The starting design was a helical minibinder of 82 residues, modelled against the E3 ubiquitin-protein ligase TRIM39-like from turtles (Testudines). All structures and binding outcomes here were computed rather than measured.

Target sequence: MPECITSQNSMPRCEKGKFQQPKEISPELEEQISGFSQKTIVLSETLRKFKANVTLDPDMAHPILILSANRKSVRWGDTWQDLPNTPERFDTELCVLGCEGFTSGRHCWEVEVGAGQYWSVGVARESVGRKGEISHSPEGGIWAVGWCWGGQFRALTSPVTPLPLSRVPSRIRVCLDCDRGQVTFIDAGDEAPIFTFPPGSVPGERIQPWLWVEPGSQLRLCP

Starting design: QKLKEITKQIEEIAKIEDKDEFVEALEKLFEENVNSDQKQEILKLLKKFRNADDLSEEEAEFARTLIYRLSAAFLQHEAKKQ

Predicted complex (target, then binder):
């Protein structure tokens, strides 16, 4: 499914074309319909205002991970690539950072969950550990939701916060508010909240998108 | 060649059902075939897996699969370099 190919129309839009009003619509109902249409337009414009164009950084990715040529997707490759073990590259954690880092303002991007069961999506502080194991939690510099090691759907708090299975999304919107120190996860399919790390949770340093995948899983950044 | 031998040994390890024996076989392959300090992080994972007594059956199977595939990829990579 080309789920990210509809970037201009990824959000549901009010139907283009004629609105034909039933002849029995009351003035009150007519006002409600008009108000709904206006709110939908405003919400769509707000989302576009804060949308960040995120790509994945191949210089930081664990050597087992395969990034697509446009740097928008990551999957497990089963071949350890011959890549330099620089200070910036993860050598143990099966993750990758986005190229873009944010220090102020509000930024949103969307991640489509592809094949597989085990993945995590969120943000990391720039200073996150690169060598050895790191804690998938705010203490380790990560704020995320997903499927931790062999588990259920959860927010990666410490200890983890279970999330309803009915909230497992096919597409996740990550909304970072650097000024409040807050990150919010929203199901992009129905606009329902998944989880919010409260204000003050995320530090004031540069914060980057963070993706983690296990064998059989793939994650894709939507355009 | 060395890559073919390592791959054959890795495939035999996949058949080992006992957790301690599985971990020991992988540790032996790392010790015999890898001089790089990078093996230490994988060896730490092997030790954690061996010592994990509270995993569910599903969790243990997943952990074993991850550890096996990661170890195989690394050992094959190191064999190509030598």

The binder laid its third and fourth helices across a surface made mostly of loops. Its Ile42, Leu70, Ala73, Phe74 and His77 gathered around the target's Trp80, while its Phe62, Ala63 and Leu66 met the target's Trp149. Salt bridges joined binder Lys48 to target Glu133, and binder Arg69 to target Asp78.

## Mutant 1: Ile67

The model said that swapping isoleucine 67 to phenylalanine greatly weakened the interface. Ile67, on helix 4, had no lasting contact with the target, yet the mutant could not be placed reliably. The contacts did not explain this, and isoleucine stayed.

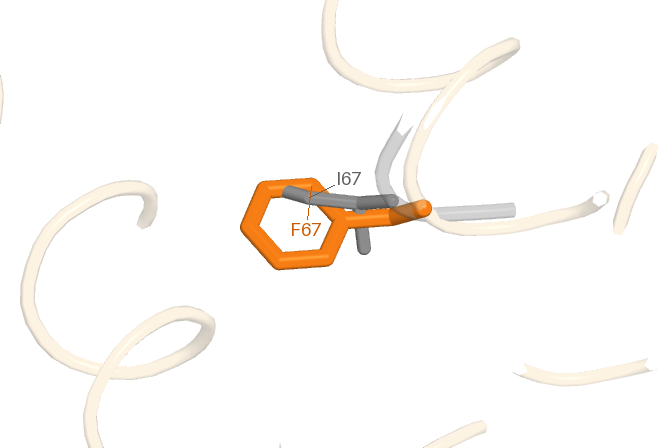
Isoleucine 67 (gray) to phenylalanine (orange), overlaid on the earlier pose, with no target residue (blue elsewhere) near enough to draw. Dashes in these pictures mark polar contacts in a single prediction; the text follows the consensus of the predictions, so the two can differ.

## Mutant 2: His77

Changing histidine 77 to glutamate seemed to leave predicted affinity far lower. On helix 4, histidine had rested against target Trp80 and Asp82, whereas the mutant found no dependable pose. A negative charge beside Asp82 was probably repelled, and the swap was dropped.

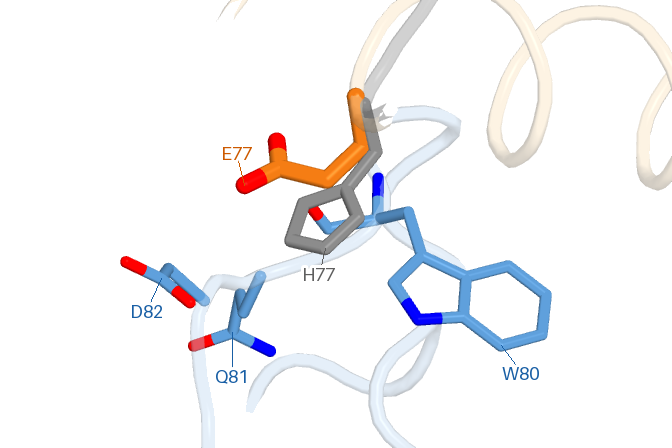
Histidine 77 to glutamate, overlaid on the earlier pose, with target Trp80, Gln81 and Asp82.

## Mutant 3: His77

For histidine 77 to asparagine, computed binding was much weaker. The pose again became uncertain, although asparagine is neutral. This suggested that the ring's packing against target Trp80 and Asp82 mattered too, and histidine was retained.

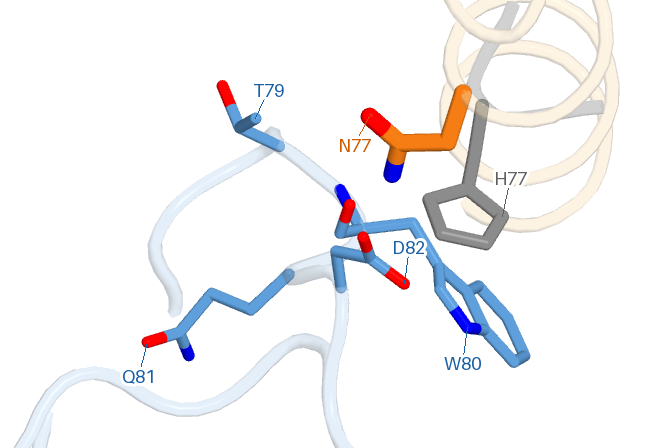
Histidine 77 to asparagine, overlaid on the earlier pose, with target Thr79 through Asp82.

## Mutant 4: Phe62

In predicted binding, phenylalanine 62 to serine made the binder inferior to the best design so far. This helix 4 ring had touched target Tyr118, Trp149 and Glu214, and the mutant had no convincing placement. Small, polar serine may have given up packing that this design relied on. Phenylalanine stayed.

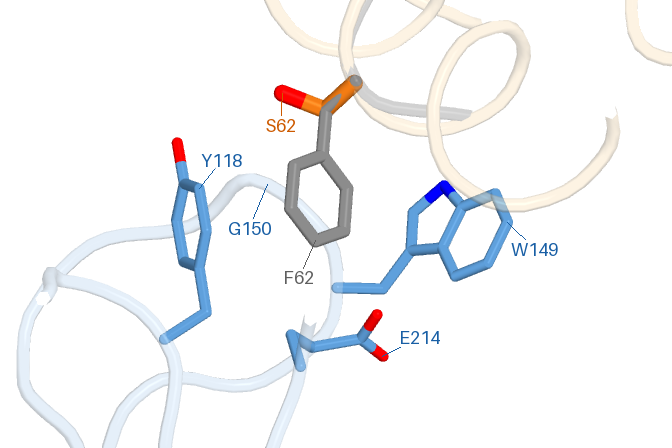
Phenylalanine 62 to serine, overlaid on the earlier pose, with target Tyr118, Trp149 and Glu214.

## Mutant 5: Leu45

With leucine 45 swapped to histidine, the complex was expected to form far less readily. Leucine, on helix 3, had only grazed target Glu133, so its contacts hardly explained why the pose became unreliable. The swap was discarded.

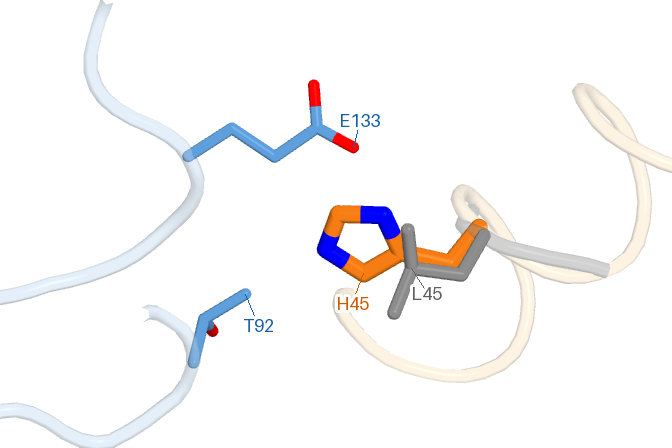
Leucine 45 to histidine, overlaid on the earlier pose, with target Thr92 and Glu133.

## Mutant 6: Glu41

According to the model, glutamate 41 to asparagine strengthened the interface. On helix 3, glutamate had leaned on target Thr92 and Gly132, whereas asparagine hydrogen-bonded to Asp91 and Thr92. A neutral amide can donate hydrogen bonds, which likely suited this acidic spot. Binder Glu59 also gained contact with target Trp149, and this mutant became the best design so far.

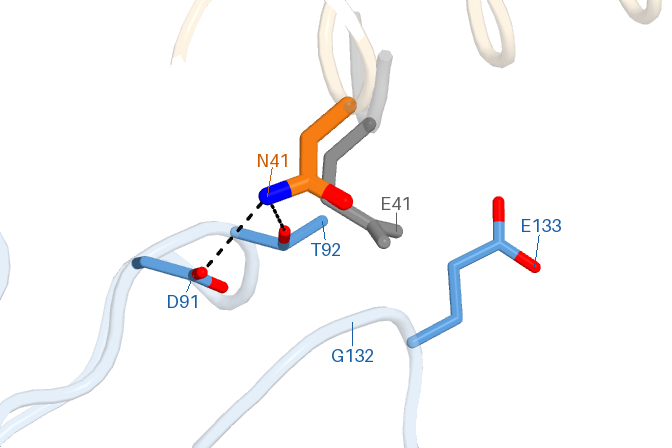
Glutamate 41 to asparagine, with target Asp91, Thr92, Gly132 and Glu133.

## Mutant 7: Glu59

Swapping glutamate 59 to aspartate appeared to leave predicted affinity about where it was. The shorter helix 4 side chain left target Trp149, touched Gly150, and hydrogen-bonded to Tyr118 and the Gly151 backbone. Gains and losses may have cancelled, and glutamate was kept.

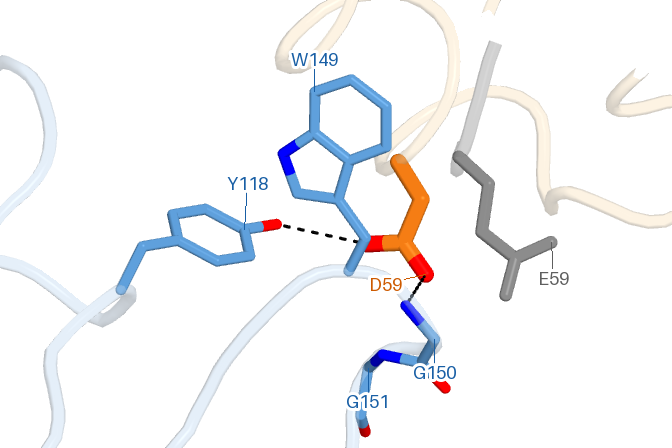
Glutamate 59 to aspartate, with target Tyr118, Trp149, Gly150 and Gly151.

## Mutant 8: Leu70

The calculation for leucine 70 to alanine gave much weaker binding. Leucine had reached from helix 4 to target Trp76 and Trp80, and without it no trustworthy pose emerged. A methyl group was probably too small to fill that hydrophobic space, and leucine remained.

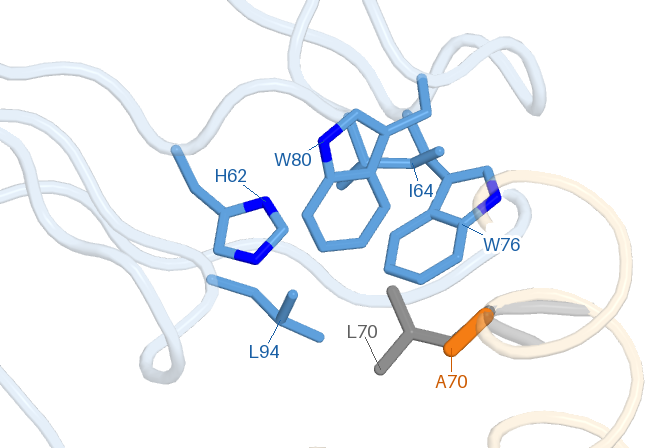
Leucine 70 to alanine, overlaid on the earlier pose, with target Ile64, Trp76, Trp80 and Leu94.

## Mutant 9: Phe74

For modelled binding, phenylalanine 74 to isoleucine put the binder far below the best design so far. The helix 4 ring had lain against target Trp80, while the mutant's placement was uncertain. Branched isoleucine, though hydrophobic, apparently could not replace a flat aromatic surface. The swap was rejected.

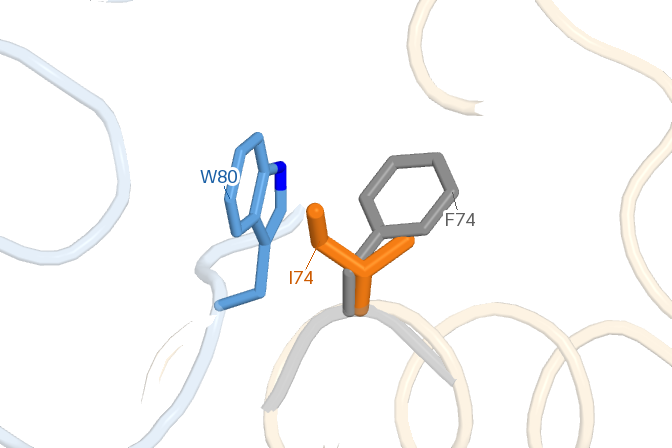
Phenylalanine 74 to isoleucine, overlaid on the earlier pose, with target Trp80.

## Mutant 10: Arg69

After swapping arginine 69 to lysine, the complex was predicted to form more readily. Either residue reached from helix 4 to make a salt bridge with target Asp78 and touch Pro215, so the contacts left the gain unexplained. Lys69 was carried forward with Asn41.

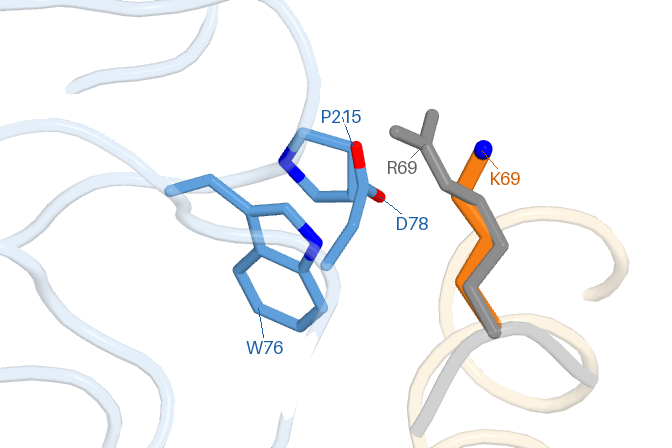
Arginine 69 to lysine, with target Trp76, Asp78 and Pro215.

## Mutant 11: His77

The model found that histidine 77 to glutamate, now alongside Asn41 and Lys69, sharply weakened the interface. Packing against target Trp80 and Asp82 again gave way to an unreliable pose, consistent with a lost ring and repelling charges. Histidine stayed.

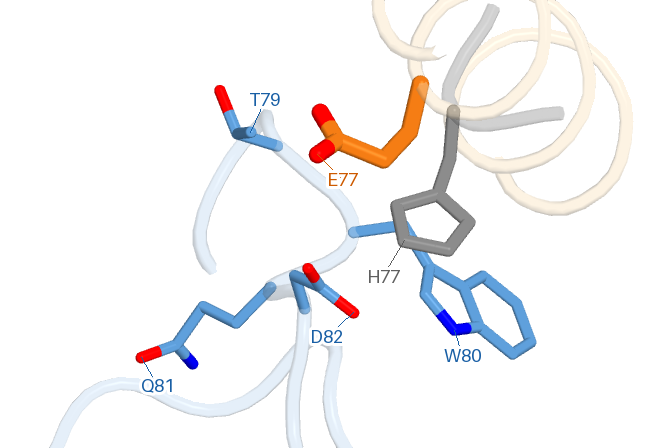
Histidine 77 to glutamate, with target Thr79 through Asp82.

## Mutant 12: Ala63

It seemed that alanine 63 to glutamine left predicted affinity far higher. Alanine, on helix 4, had simply touched target Trp149, whereas glutamine reached its backbone with a hydrogen bond. That bond plausibly anchored the loop, although binder Phe62 lost contact with Trp149. Gln63 joined the best design so far.

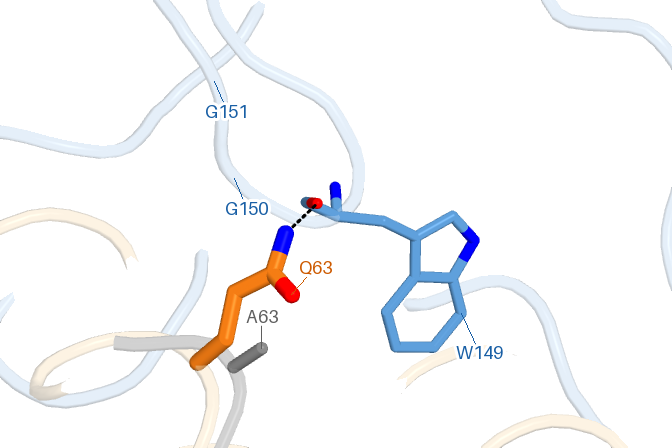
Alanine 63 to glutamine, with target Trp149, Gly150 and Gly151.

## Mutant 13: His77

For histidine 77 to asparagine in this updated design, computed binding was weaker. Asparagine kept contact with target Trp80 but lost Asp82, while binder Phe62 picked up target Gly150. The accumulated swaps perhaps held the pose together this time, but histidine was still preferred and kept.

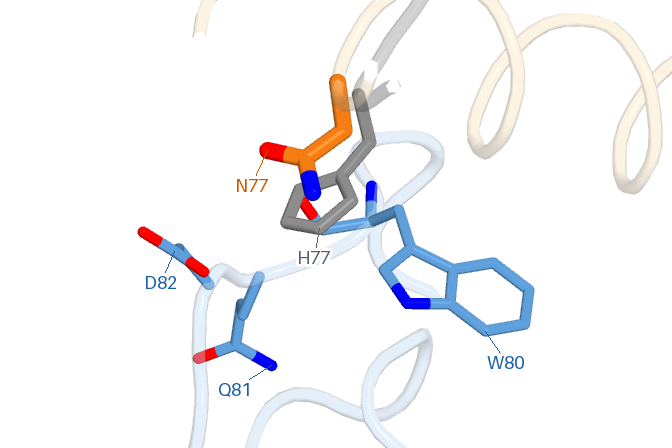
Histidine 77 to asparagine, with target Trp80, Gln81 and Asp82.

## Mutant 14: Lys48

In expected binding, lysine 48 to arginine left the binder roughly on par with the best design so far. Arginine preserved the salt bridge from helix 3 to target Glu133, though not lysine's packing against it. The positive charge was presumably what counted, and lysine remained.

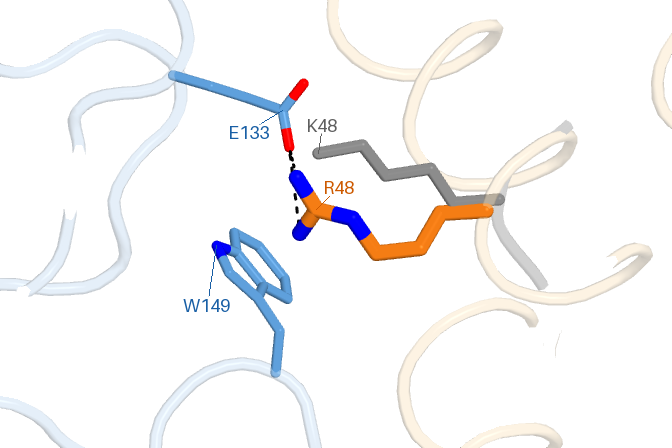
Lysine 48 to arginine, with target Glu133 and Trp149.

## Mutant 15: Phe62

With phenylalanine 62 changed to tyrosine, the complex was predicted to form less readily. Tyrosine still met target Tyr118 and Glu214, adding contact with Trp149 and a hydrogen bond to Glu214. However, binder Gln63 lost its bond to the target's Trp149 backbone, and binder Leu45 and Glu59 parted from target Trp149 and Gly151, respectively. Accommodating the hydroxyl probably cost more than it earned, and the swap was dropped.

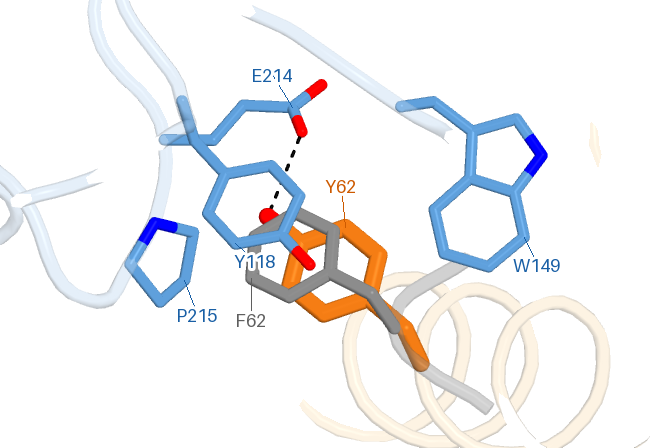
Phenylalanine 62 to tyrosine, with target Tyr118, Trp149, Glu214 and Pro215.

## Mutant 16: Phe62

The model said that phenylalanine 62 to alanine left the interface about as strong. Alanine kept touching target Tyr118 but lost Glu214. Serine had fared worse in the starting design, so either its polarity was unwelcome or the intervening swaps had made the ring dispensable. Phenylalanine was retained.

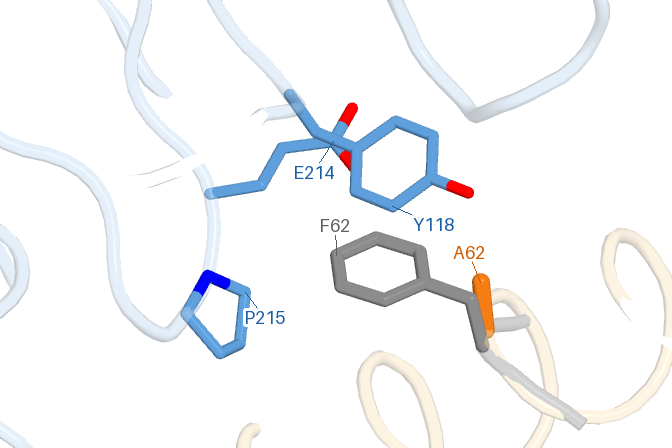
Phenylalanine 62 to alanine, with target Tyr118, Glu214 and Pro215.

## Mutant 17: Ala73

Swapping alanine 73 to tryptophan appeared to leave predicted affinity much lower. Alanine had tucked helix 4 against target Thr79 and Trp80, and the mutant could not be positioned with any certainty. There was probably no room for so large a ring, and alanine stayed.

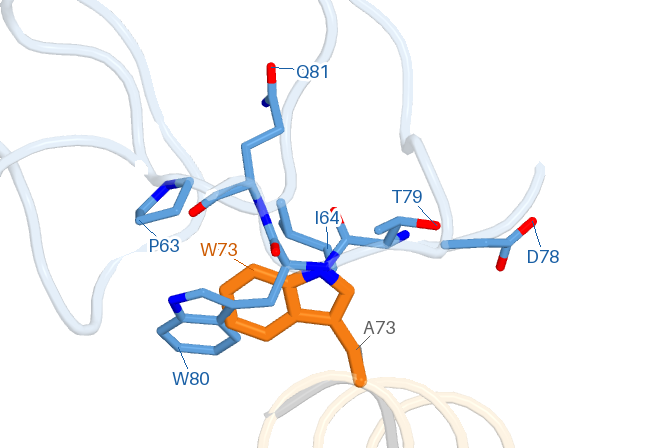
Alanine 73 to tryptophan, overlaid on the earlier pose, with target Pro63, Ile64 and Asp78 through Gln81.

## The resulting design

The best design overall was mutant 12, combining glutamate 41 to asparagine, arginine 69 to lysine and alanine 63 to glutamine. Its predicted binding was far better than the starting design's, and its interface was modelled with confidence.

Final design: QKLKEITKQIEEIAKIEDKDEFVEALEKLFEENVNSDQKQNILKLLKKFRNADDLSEEEAEFQRTLIYKLSAAFLQHEAKKQ

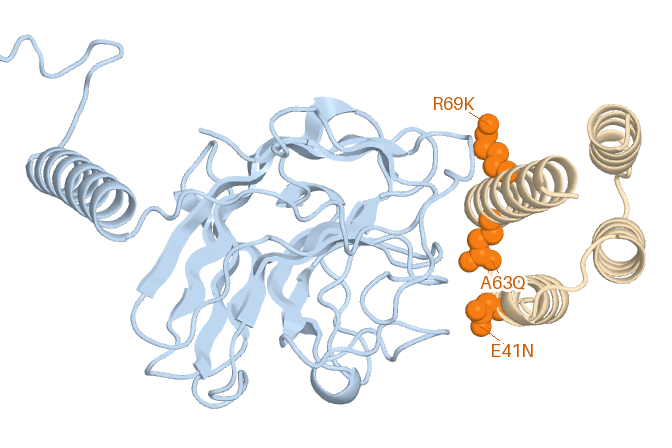
The whole final complex, with the target pale blue, the binder pale orange and the side chains that differ from the start as orange spheres.

Around the target's Trp80, the predictions favored a close fit from the binder: hydrophobic Leu70, small Ala73, aromatic Phe74 and the ring of His77. They also favored neutral amides at binder positions 41 and 63, bonding to target Asp91 and Thr92 and to the Trp149 backbone, respectively. Positive side chains faced target Glu133 and Asp78, with lysine or arginine serving at binder position 48 and lysine preferred at 69. Binder Ile42 and Leu66 lay against target tryptophans but were never varied.

Binder position 59 accepted either acidic residue, and position 62 tolerated alanine in the final design. The swaps the predictions counted against were serine or tyrosine at 62, histidine at 45, phenylalanine at 67, alanine at 70, tryptophan at 73, isoleucine at 74, and asparagine or especially glutamate at 77.